Substitutions in a minibinder against a Muribaculum DUF86 protein

The starting design, a 78-residue minibinder, was modelled lying with its first two helices against a DUF86 domain-containing protein from Muribaculum.

Target: MREAIRDRERLLHIDEAIERLLDGSKSRIDEIREGSLEYYGIVKLLEIIGEAVYKLTSDFRDSHAETPWRQIERMRHVLVHGYYTVRYDFIKEVIETDIPILKSQIQKYLSEFD

Starting design: MKKKKKKKKKSGKWFKDILVEFVKEVLAIPPGEDEEDKELFELAMEIAKDILEDEDFSEELKKEAKDWLKEVEKKEKQ

Here is the predicted structure of the unmutated complex.
């Protein structure tokens, strides 16, 4: 099938979600409150990222092991459980450190598709 | 002391604080009867096992994860 096409589309979705996440949080990162609309918007974007990562083919993930795909999926799984609220100071660290690295990796992977 | 960490592959951080805190809080309380509580507890157990096998987690955290899993197994036999 078009599995390679689907992987490229998933990477594009991840890149777009990262862009929205960074744009929505950059200058307001210290002002967002747990439980606010902004907080849940950030959590939802992280969920979207994790879901798209989960839908990448195993062949793609195995050949790009620099990215810790399993940890991203575990993060997504924690976030979708509505009974557990993740502390914002952990979310902030993810946005400031992990997300920029992931963005760089995703853009490198996208360049492999022409 | 300045907490300037040398930039490295971020495999060491990748959501680990979120995962560790989740495991600590969920495994501290026996699951309720409904299926969602059981699924949450099982996820925490899976993540605890991942912590034990991941070289990037500190030995202190691995010891805590081992203790958490041991306590759960002890309670399950009661």
């Amino acid at each position: 099938m078009r599995e390679a096409i689907r992987d490229r589309e998933r990477l594009l979705h991840i890149d777009e979600a990262i862009e929205r996440l960074l744009d929505g949080s950059k200058s307001r990162i210290d002002e967002i409150r747990e439980g606010s609309l902004e907080y849940y918007g950030i959590v939802k974007l992280l969920e979207i990222i994790g879901e798209a990562v989960y839908k990448l083919t195993s062949d793609f993930r195995d050949s790009h092991a620099e990215t810790p795909w399993r940890q991203i999926e575990r993060m997504r799984h924690v976030l979708v459980h509505g009974y557990y609220t993740v502390r914002y100071d952990f979310i902030k660290e993810v946005i400031e450190t992990d997300i920029p690295i992931l963005k760089s990796q995703i853009q490198k992977y996208l360049s492999e598709f022409d | 002391m300045k907490k300037k960490k040398k930039k490295k592959k971020k495999s060491g951080k990748w959501f680990k604080d979120i995962l560790v805190e989740f495991v600590k809080e969920v495994l501290a309380i026996p699951p309720g009867e409904d299926e969602e509580d059981k699924e949450l507890f099982e996820l925490a157990m899976e993540i605890a096992k991942d912590i034990l096998e991941d070289e990037d987690f500190s030995e202190e955290l691995k010891k805590e994860a081992k203790d958490w899993l041991k306590e759960v197994e002890k309670k399950e036999k009661q």

Binder helix 1 covered target Ile72, Met75, Val78, Phe90 and Val94, beside the acidic Glu93 and Asp98. Helix 2 ran from target His81 to the basic Arg74 and Arg70. Nothing was measured at the bench; every structure and effect was computed. Each mutant was built on and compared with the incumbent, the best design so far. Substituted residues are the binder's, and their contact partners the target's.

1. Leu40Phe + Leu43Phe enlarged two helix 2 leucines, which had rested on His81 and on His77 and Val78, respectively. The calculation strongly disfavored the pair. No reliable pose emerged; the two rings together may have crowded the interface.

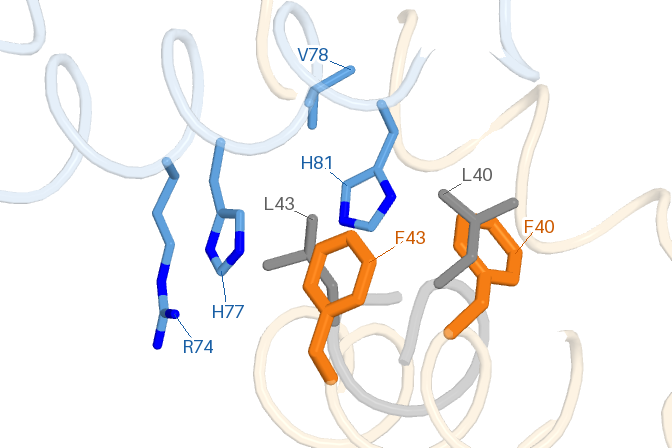
Leu40Phe and Leu43Phe near His77, Val78 and His81, with old side chains gray, new ones orange and target residues blue. Here and below, any dashes link polar atoms that lie close in one sampled model; the discussion ignores those that don't recur across predictions.

2. Lys10Leu + Asp50Trp replaced a loop lysine grazing Ile101 and a helix 2 aspartate that lay against Arg70 and paired with Arg74. Predicted binding was far weaker. The binder could not be placed confidently, perhaps because tryptophan offered those arginines no countercharge.

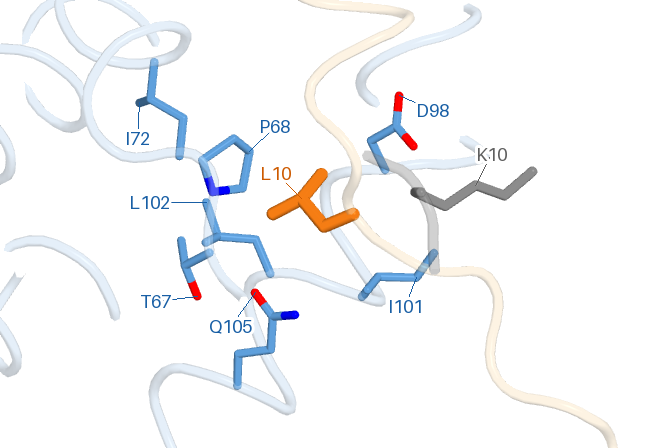
Lys10Leu near target Pro68, Ile101 and Gln105.

3. Ser11Val + Glu21Arg + Leu43Glu changed a loop serine with no steady partner, a glutamate on Phe90 and the leucine on His77 and Val78. This mutant was heavily disfavored. Its pose was uncertain, but a carboxylate would plausibly suit Val78 poorly.

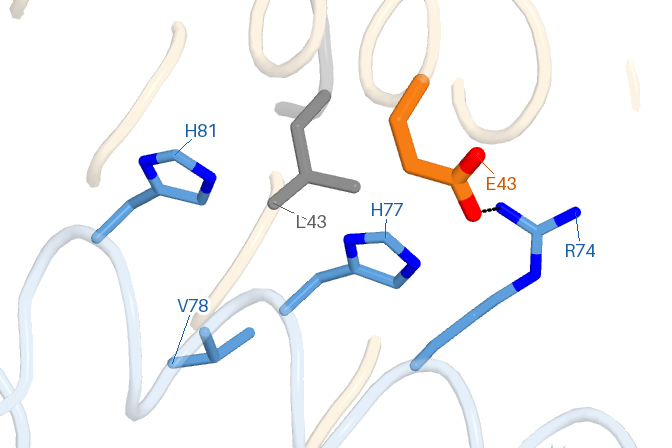
Leu43Glu near target His77 and Val78.

4. Phe22Gln + Glu25Val + Glu46Gln altered residues that had met Val78, Tyr84 and Arg74, respectively. Computed binding fell sharply. No dependable pose remained; removing an aromatic contact and a salt bridge at once was a likely cause.

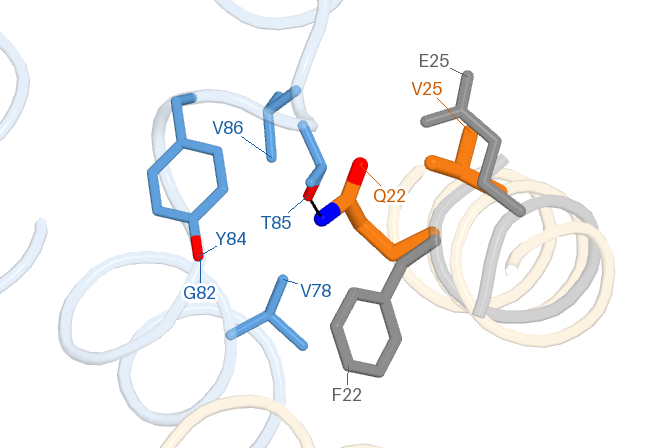
Phe22Gln and Glu25Val near target Val78 and Tyr84.

5. Leu19Asn + Glu39Asp replaced a helix 1 leucine lying along Arg74 and shortened a helix 2 glutamate that brushed His81. The calculation went strongly against them. Placement was again unreliable. Asparagine, polar and a poor helix former, may have been unable to cover the arginine's hydrocarbon stem.

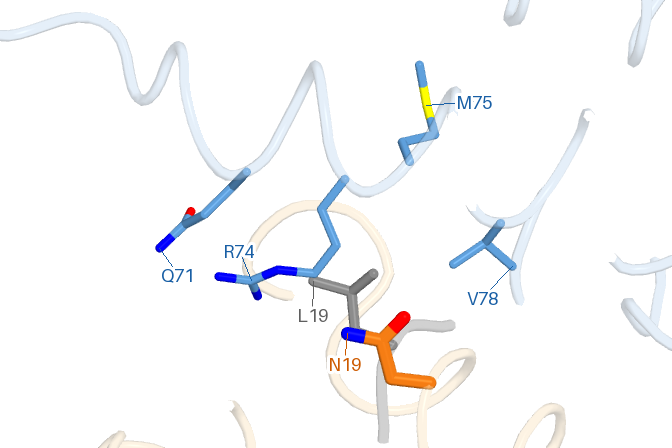
Leu19Asn near target Arg74 and Met75.

6. Trp14Gly + Asp17Lys changed two helix 1 residues. The tryptophan had spanned Pro68, Gln71, Ile72, Asp98, Ile101 and Leu102; the aspartate had sat on Phe90, close to the like-charged Glu93. Predicted binding was far stronger, and this mutant became the incumbent. Gly14 hydrogen-bonded through its backbone to Asp98, while Lys17 kept Phe90 and formed a salt bridge with Glu93. Binder Phe15, Lys16 and Ile18 gained Pro68, Gln71 and Met75, respectively. Shedding the indole probably let the helix settle as the charge repulsion disappeared, though neither substitution was tested alone.

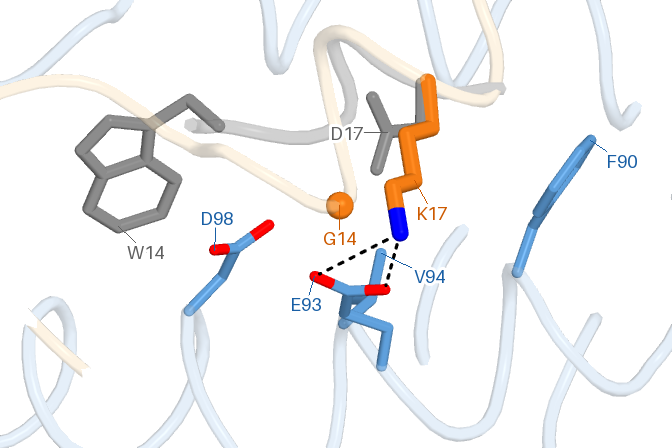
Trp14Gly and Asp17Lys near target Phe90, Glu93 and Asp98.

7. Glu39Gln + Asp56Trp removed two acids that had only skimmed His81 and Gln71. The mutant was disfavored. Neither replacement found a steady partner, and binder Phe22 and Glu25 both lost Tyr84, for reasons the contacts left unclear.

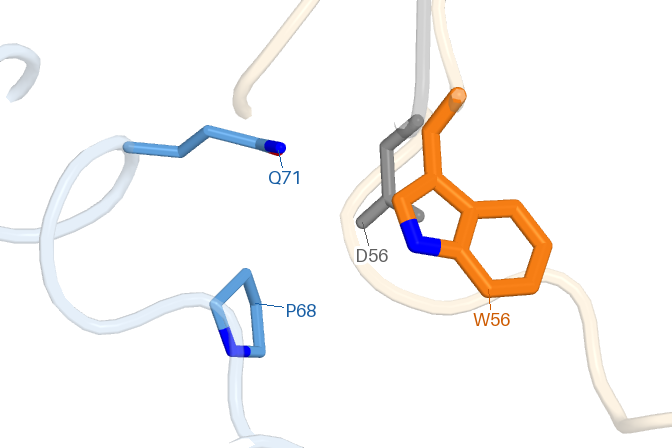
Asp56Trp near target Pro68 and Gln71.

8. Phe22His + Glu39Asn replaced the ring on Val78 and Tyr84 and the glutamate skirting His81. Much weaker binding was predicted. His22 kept Val78 but traded packing on Tyr84 for a backbone hydrogen bond, and Asn39 had no lasting contact. Binder Lys13 lost Glu93 and Glu25 lost its bond to Tyr84, although Asp50 gained Arg70. With mutant 4, this suggested that position 22 needed a nonpolar side chain.

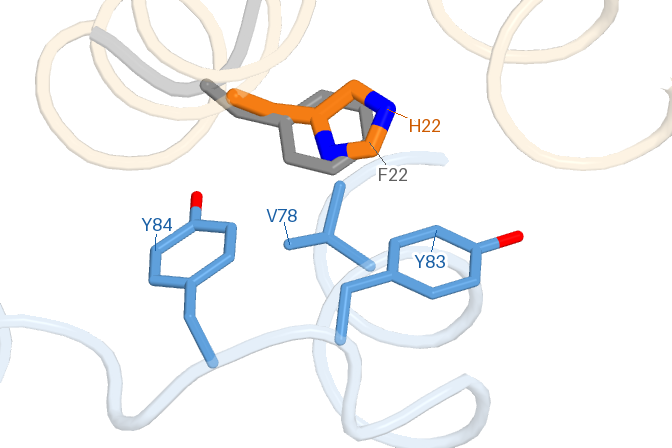
Phe22His near target Val78 and Tyr84.

9. Lys17Gln + Glu21Arg + Leu40Ile changed the lysine bridging to Glu93, the glutamate on Phe90 and the leucine on His81 and Tyr84. Predicted binding was essentially unchanged, so the incumbent stayed. Gln17 and Arg21 both touched Phe90, but the bridge was gone and Arg21 approached the like-charged Arg87. Ile40 kept only His81. Binder Phe22 and Glu25 moved from Tyr84 to Thr85, perhaps compensating. At position 17, avoiding an acid may have mattered more than making a bridge.

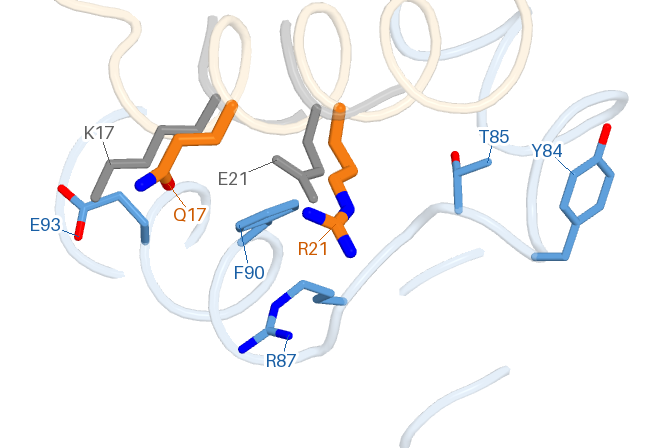
Lys17Gln and Glu21Arg near target Arg87, Phe90 and Glu93.

10. Gly12Trp + Lys13Tyr put aromatics in place of a loop glycine just within reach of Pro68, Gln71 and Asp98, and a helix 1 lysine paired with Glu93. The calculation disfavored them. Trp12 spread over Pro68, Asp98, Ile101, Leu102 and Gln105, and Tyr13 kept a backbone bond to Asp98. However, the bridges from both positions 13 and 17 to Glu93 vanished, and binder Phe15 left Pro68. These losses apparently outweighed the added packing.

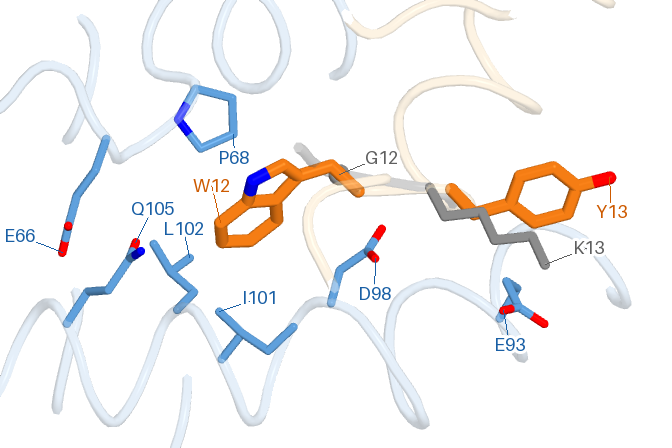
Gly12Trp and Lys13Tyr near target Pro68, Glu93, Asp98 and Ile101.

11. Lys13Thr + Leu40Phe + Glu46Thr replaced the salt-bridge partners of Glu93 and Arg74, along with the leucine on His81 and Tyr84. Predicted binding was weaker. Phe40 added Tyr83, but Thr13 retained only the backbone bond to Asp98 and Thr46 hardly reached Arg74. The missing ion pairs were the likelier cause.

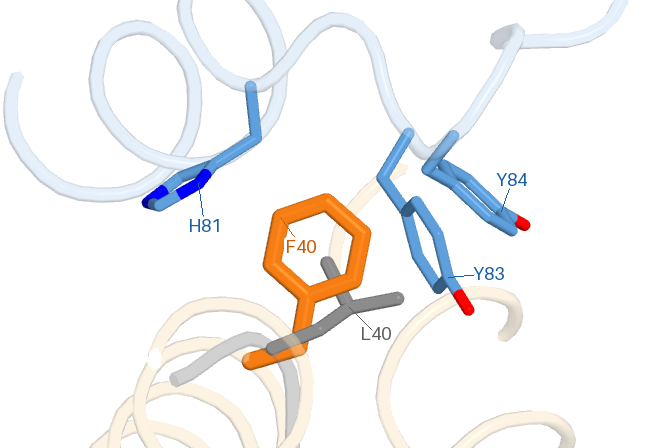
Leu40Phe near target His81, Tyr83 and Tyr84.

12. Lys2Trp + Lys5His + Ile18Tyr changed two tail lysines without steady partners and the isoleucine on Met75, Val86 and Phe90. This combination was disfavored. The tail substitutions found no partners, while Tyr18 gained Val78, Leu79 and Ile91 but left Phe90. Binder Lys13 lost Glu93 and Phe57 lost Gln71 despite new contacts elsewhere, suggesting that the larger ring shifted the binder.

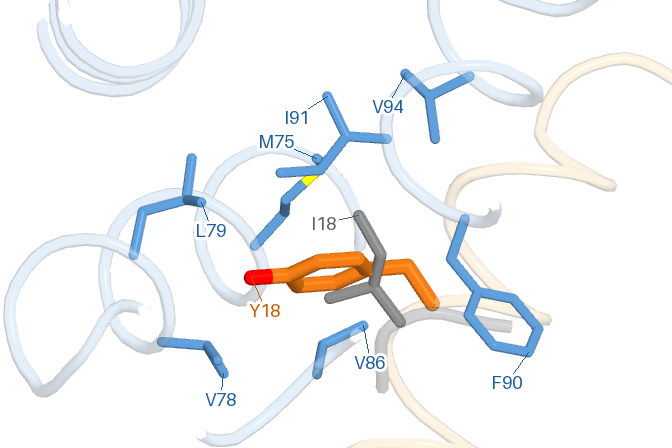
Ile18Tyr near target Met75, Val78, Leu79, Val86 and Ile91.

13. Lys3Glu + Ser11Asn altered another unengaged tail lysine and the serine at the edge of Pro68. The calculation was indifferent, and neither was kept. Glu3 stayed free; Asn11 lay on Pro68 and Ile101 and hydrogen-bonded to Gln105. Contacts from a presumably flexible loop may have been worth little.

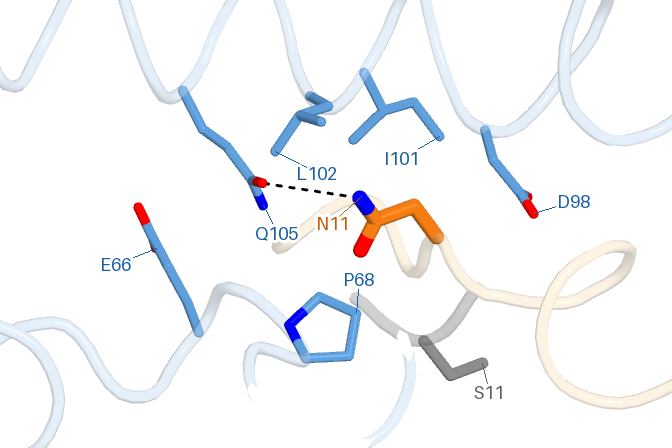
Ser11Asn near target Pro68, Ile101 and Gln105.

14. Lys16Arg + Asp34Asn + Phe57Tyr changed a helix 1 lysine and a loop phenylalanine, both against Gln71, and a loop aspartate grazing Tyr83. The calculation favored this mutant, which became the incumbent. Arg16 added a hydrogen bond to Gln71, whereas Tyr57 scarcely reached it and Asn34 had no steady partner. Binder Ser11 settled on Pro68, and the Gly12 backbone bonded to Asp98. A guanidinium donor suited the glutamine's amide, a plausible but unisolated source of the gain.

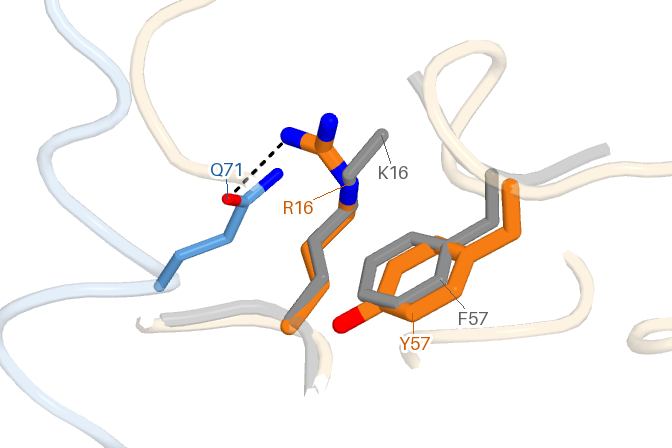
Lys16Arg and Phe57Tyr near target Gln71.

15. Gly12Phe + Ile18Val replaced the glycine bonded to Asp98 and trimmed the isoleucine on Met75, Val86 and Phe90. Weaker binding was predicted. Phe12 covered Pro68, Asp98, Ile101, Leu102 and Gln105 without the backbone bond. Binder Ser11 and Phe15 lost Pro68, and Arg16 lost its bond to Gln71. Val18 fell short of Met75, and a new contact there from binder Leu19 apparently did not compensate.

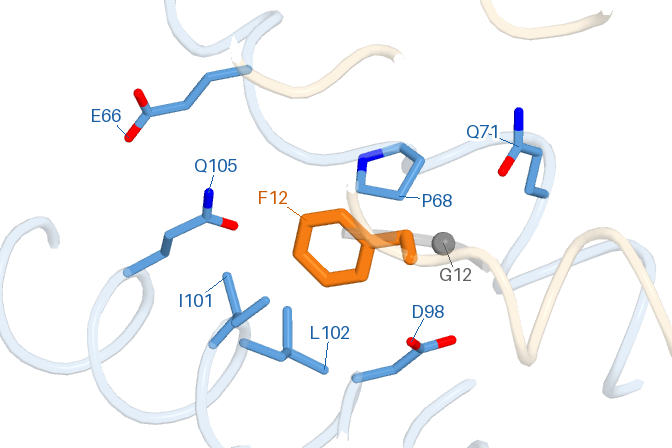
Gly12Phe near target Pro68, Asp98 and Ile101.

16. Gly12Phe + Ile18Val + Pro30Asp repeated that pair and changed a loop proline with no steady partner. It too was disfavored. Phe12 brought the same gains and losses, Asp30 stayed unengaged, and Val18 held only Val86, again suggesting an underfilled site.

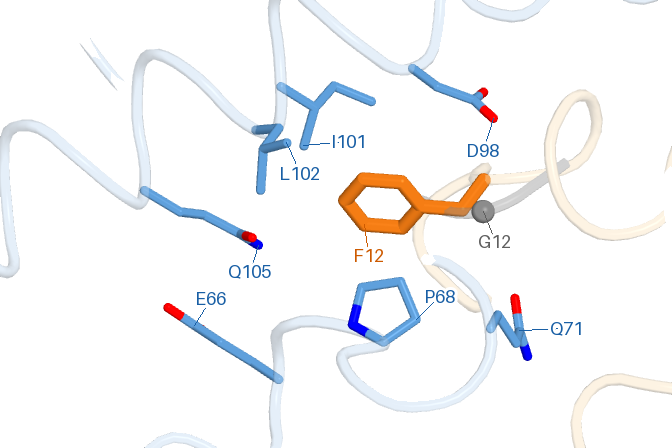
Gly12Phe near target Gln71, Asp98 and Leu102.

17. Gly12Phe + Leu61Glu + Trp68His combined the same replacement of the Asp98-bonded glycine with changes to two helix 3 residues outside the interface. Predicted binding barely moved, and the incumbent stood. Glu61 and His68 remained unengaged, and Phe12 made the same exchange of contacts. That exchange seemed roughly even, implicating Ile18Val in mutants 15 and 16, though the differing companion substitutions left some doubt.

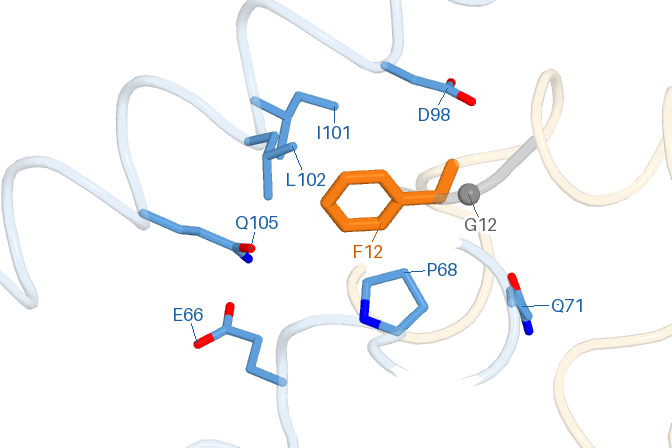
Gly12Phe near target Pro68, Ile101 and Gln105.

The best design was mutant 14, carrying Trp14Gly + Lys16Arg + Asp17Lys + Asp34Asn + Phe57Tyr. Its interface was confidently modelled, and its predicted binding was far stronger than the starting design's.

Final design: MKKKKKKKKKSGKGFRKILVEFVKEVLAIPPGENEEDKELFELAMEIAKDILEDEDYSEELKKEAKDWLKEVEKKEKQ

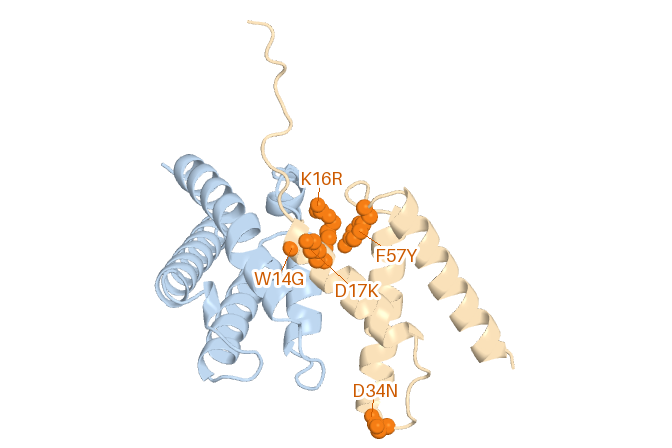
The final complex, with the target pale blue, the binder pale orange and side chains differing from the start as orange spheres.

Against this target, the predictions favored a nonpolar core: binder Phe15, Ile18, Leu19, Phe22 and Leu43 over target Ile72, Met75, Val78, Val86, Phe90, Val94 and the stem of Arg74. They favored glycine at binder position 14, with nearby backbone bonding to target Asp98, and arginine at 16 facing target Gln71. Target Glu93 was well served by lysine at binder position 13 and lysine or glutamine at 17, and target Arg70 and Arg74 by acids at 46 and 50. Since substitutions always came in groups, these preferences were inferences. They argued against an acid near target Glu93, polar replacements in the core, and resizing binder Ile18. Aromatics at binder position 12 added contacts without any predicted gain.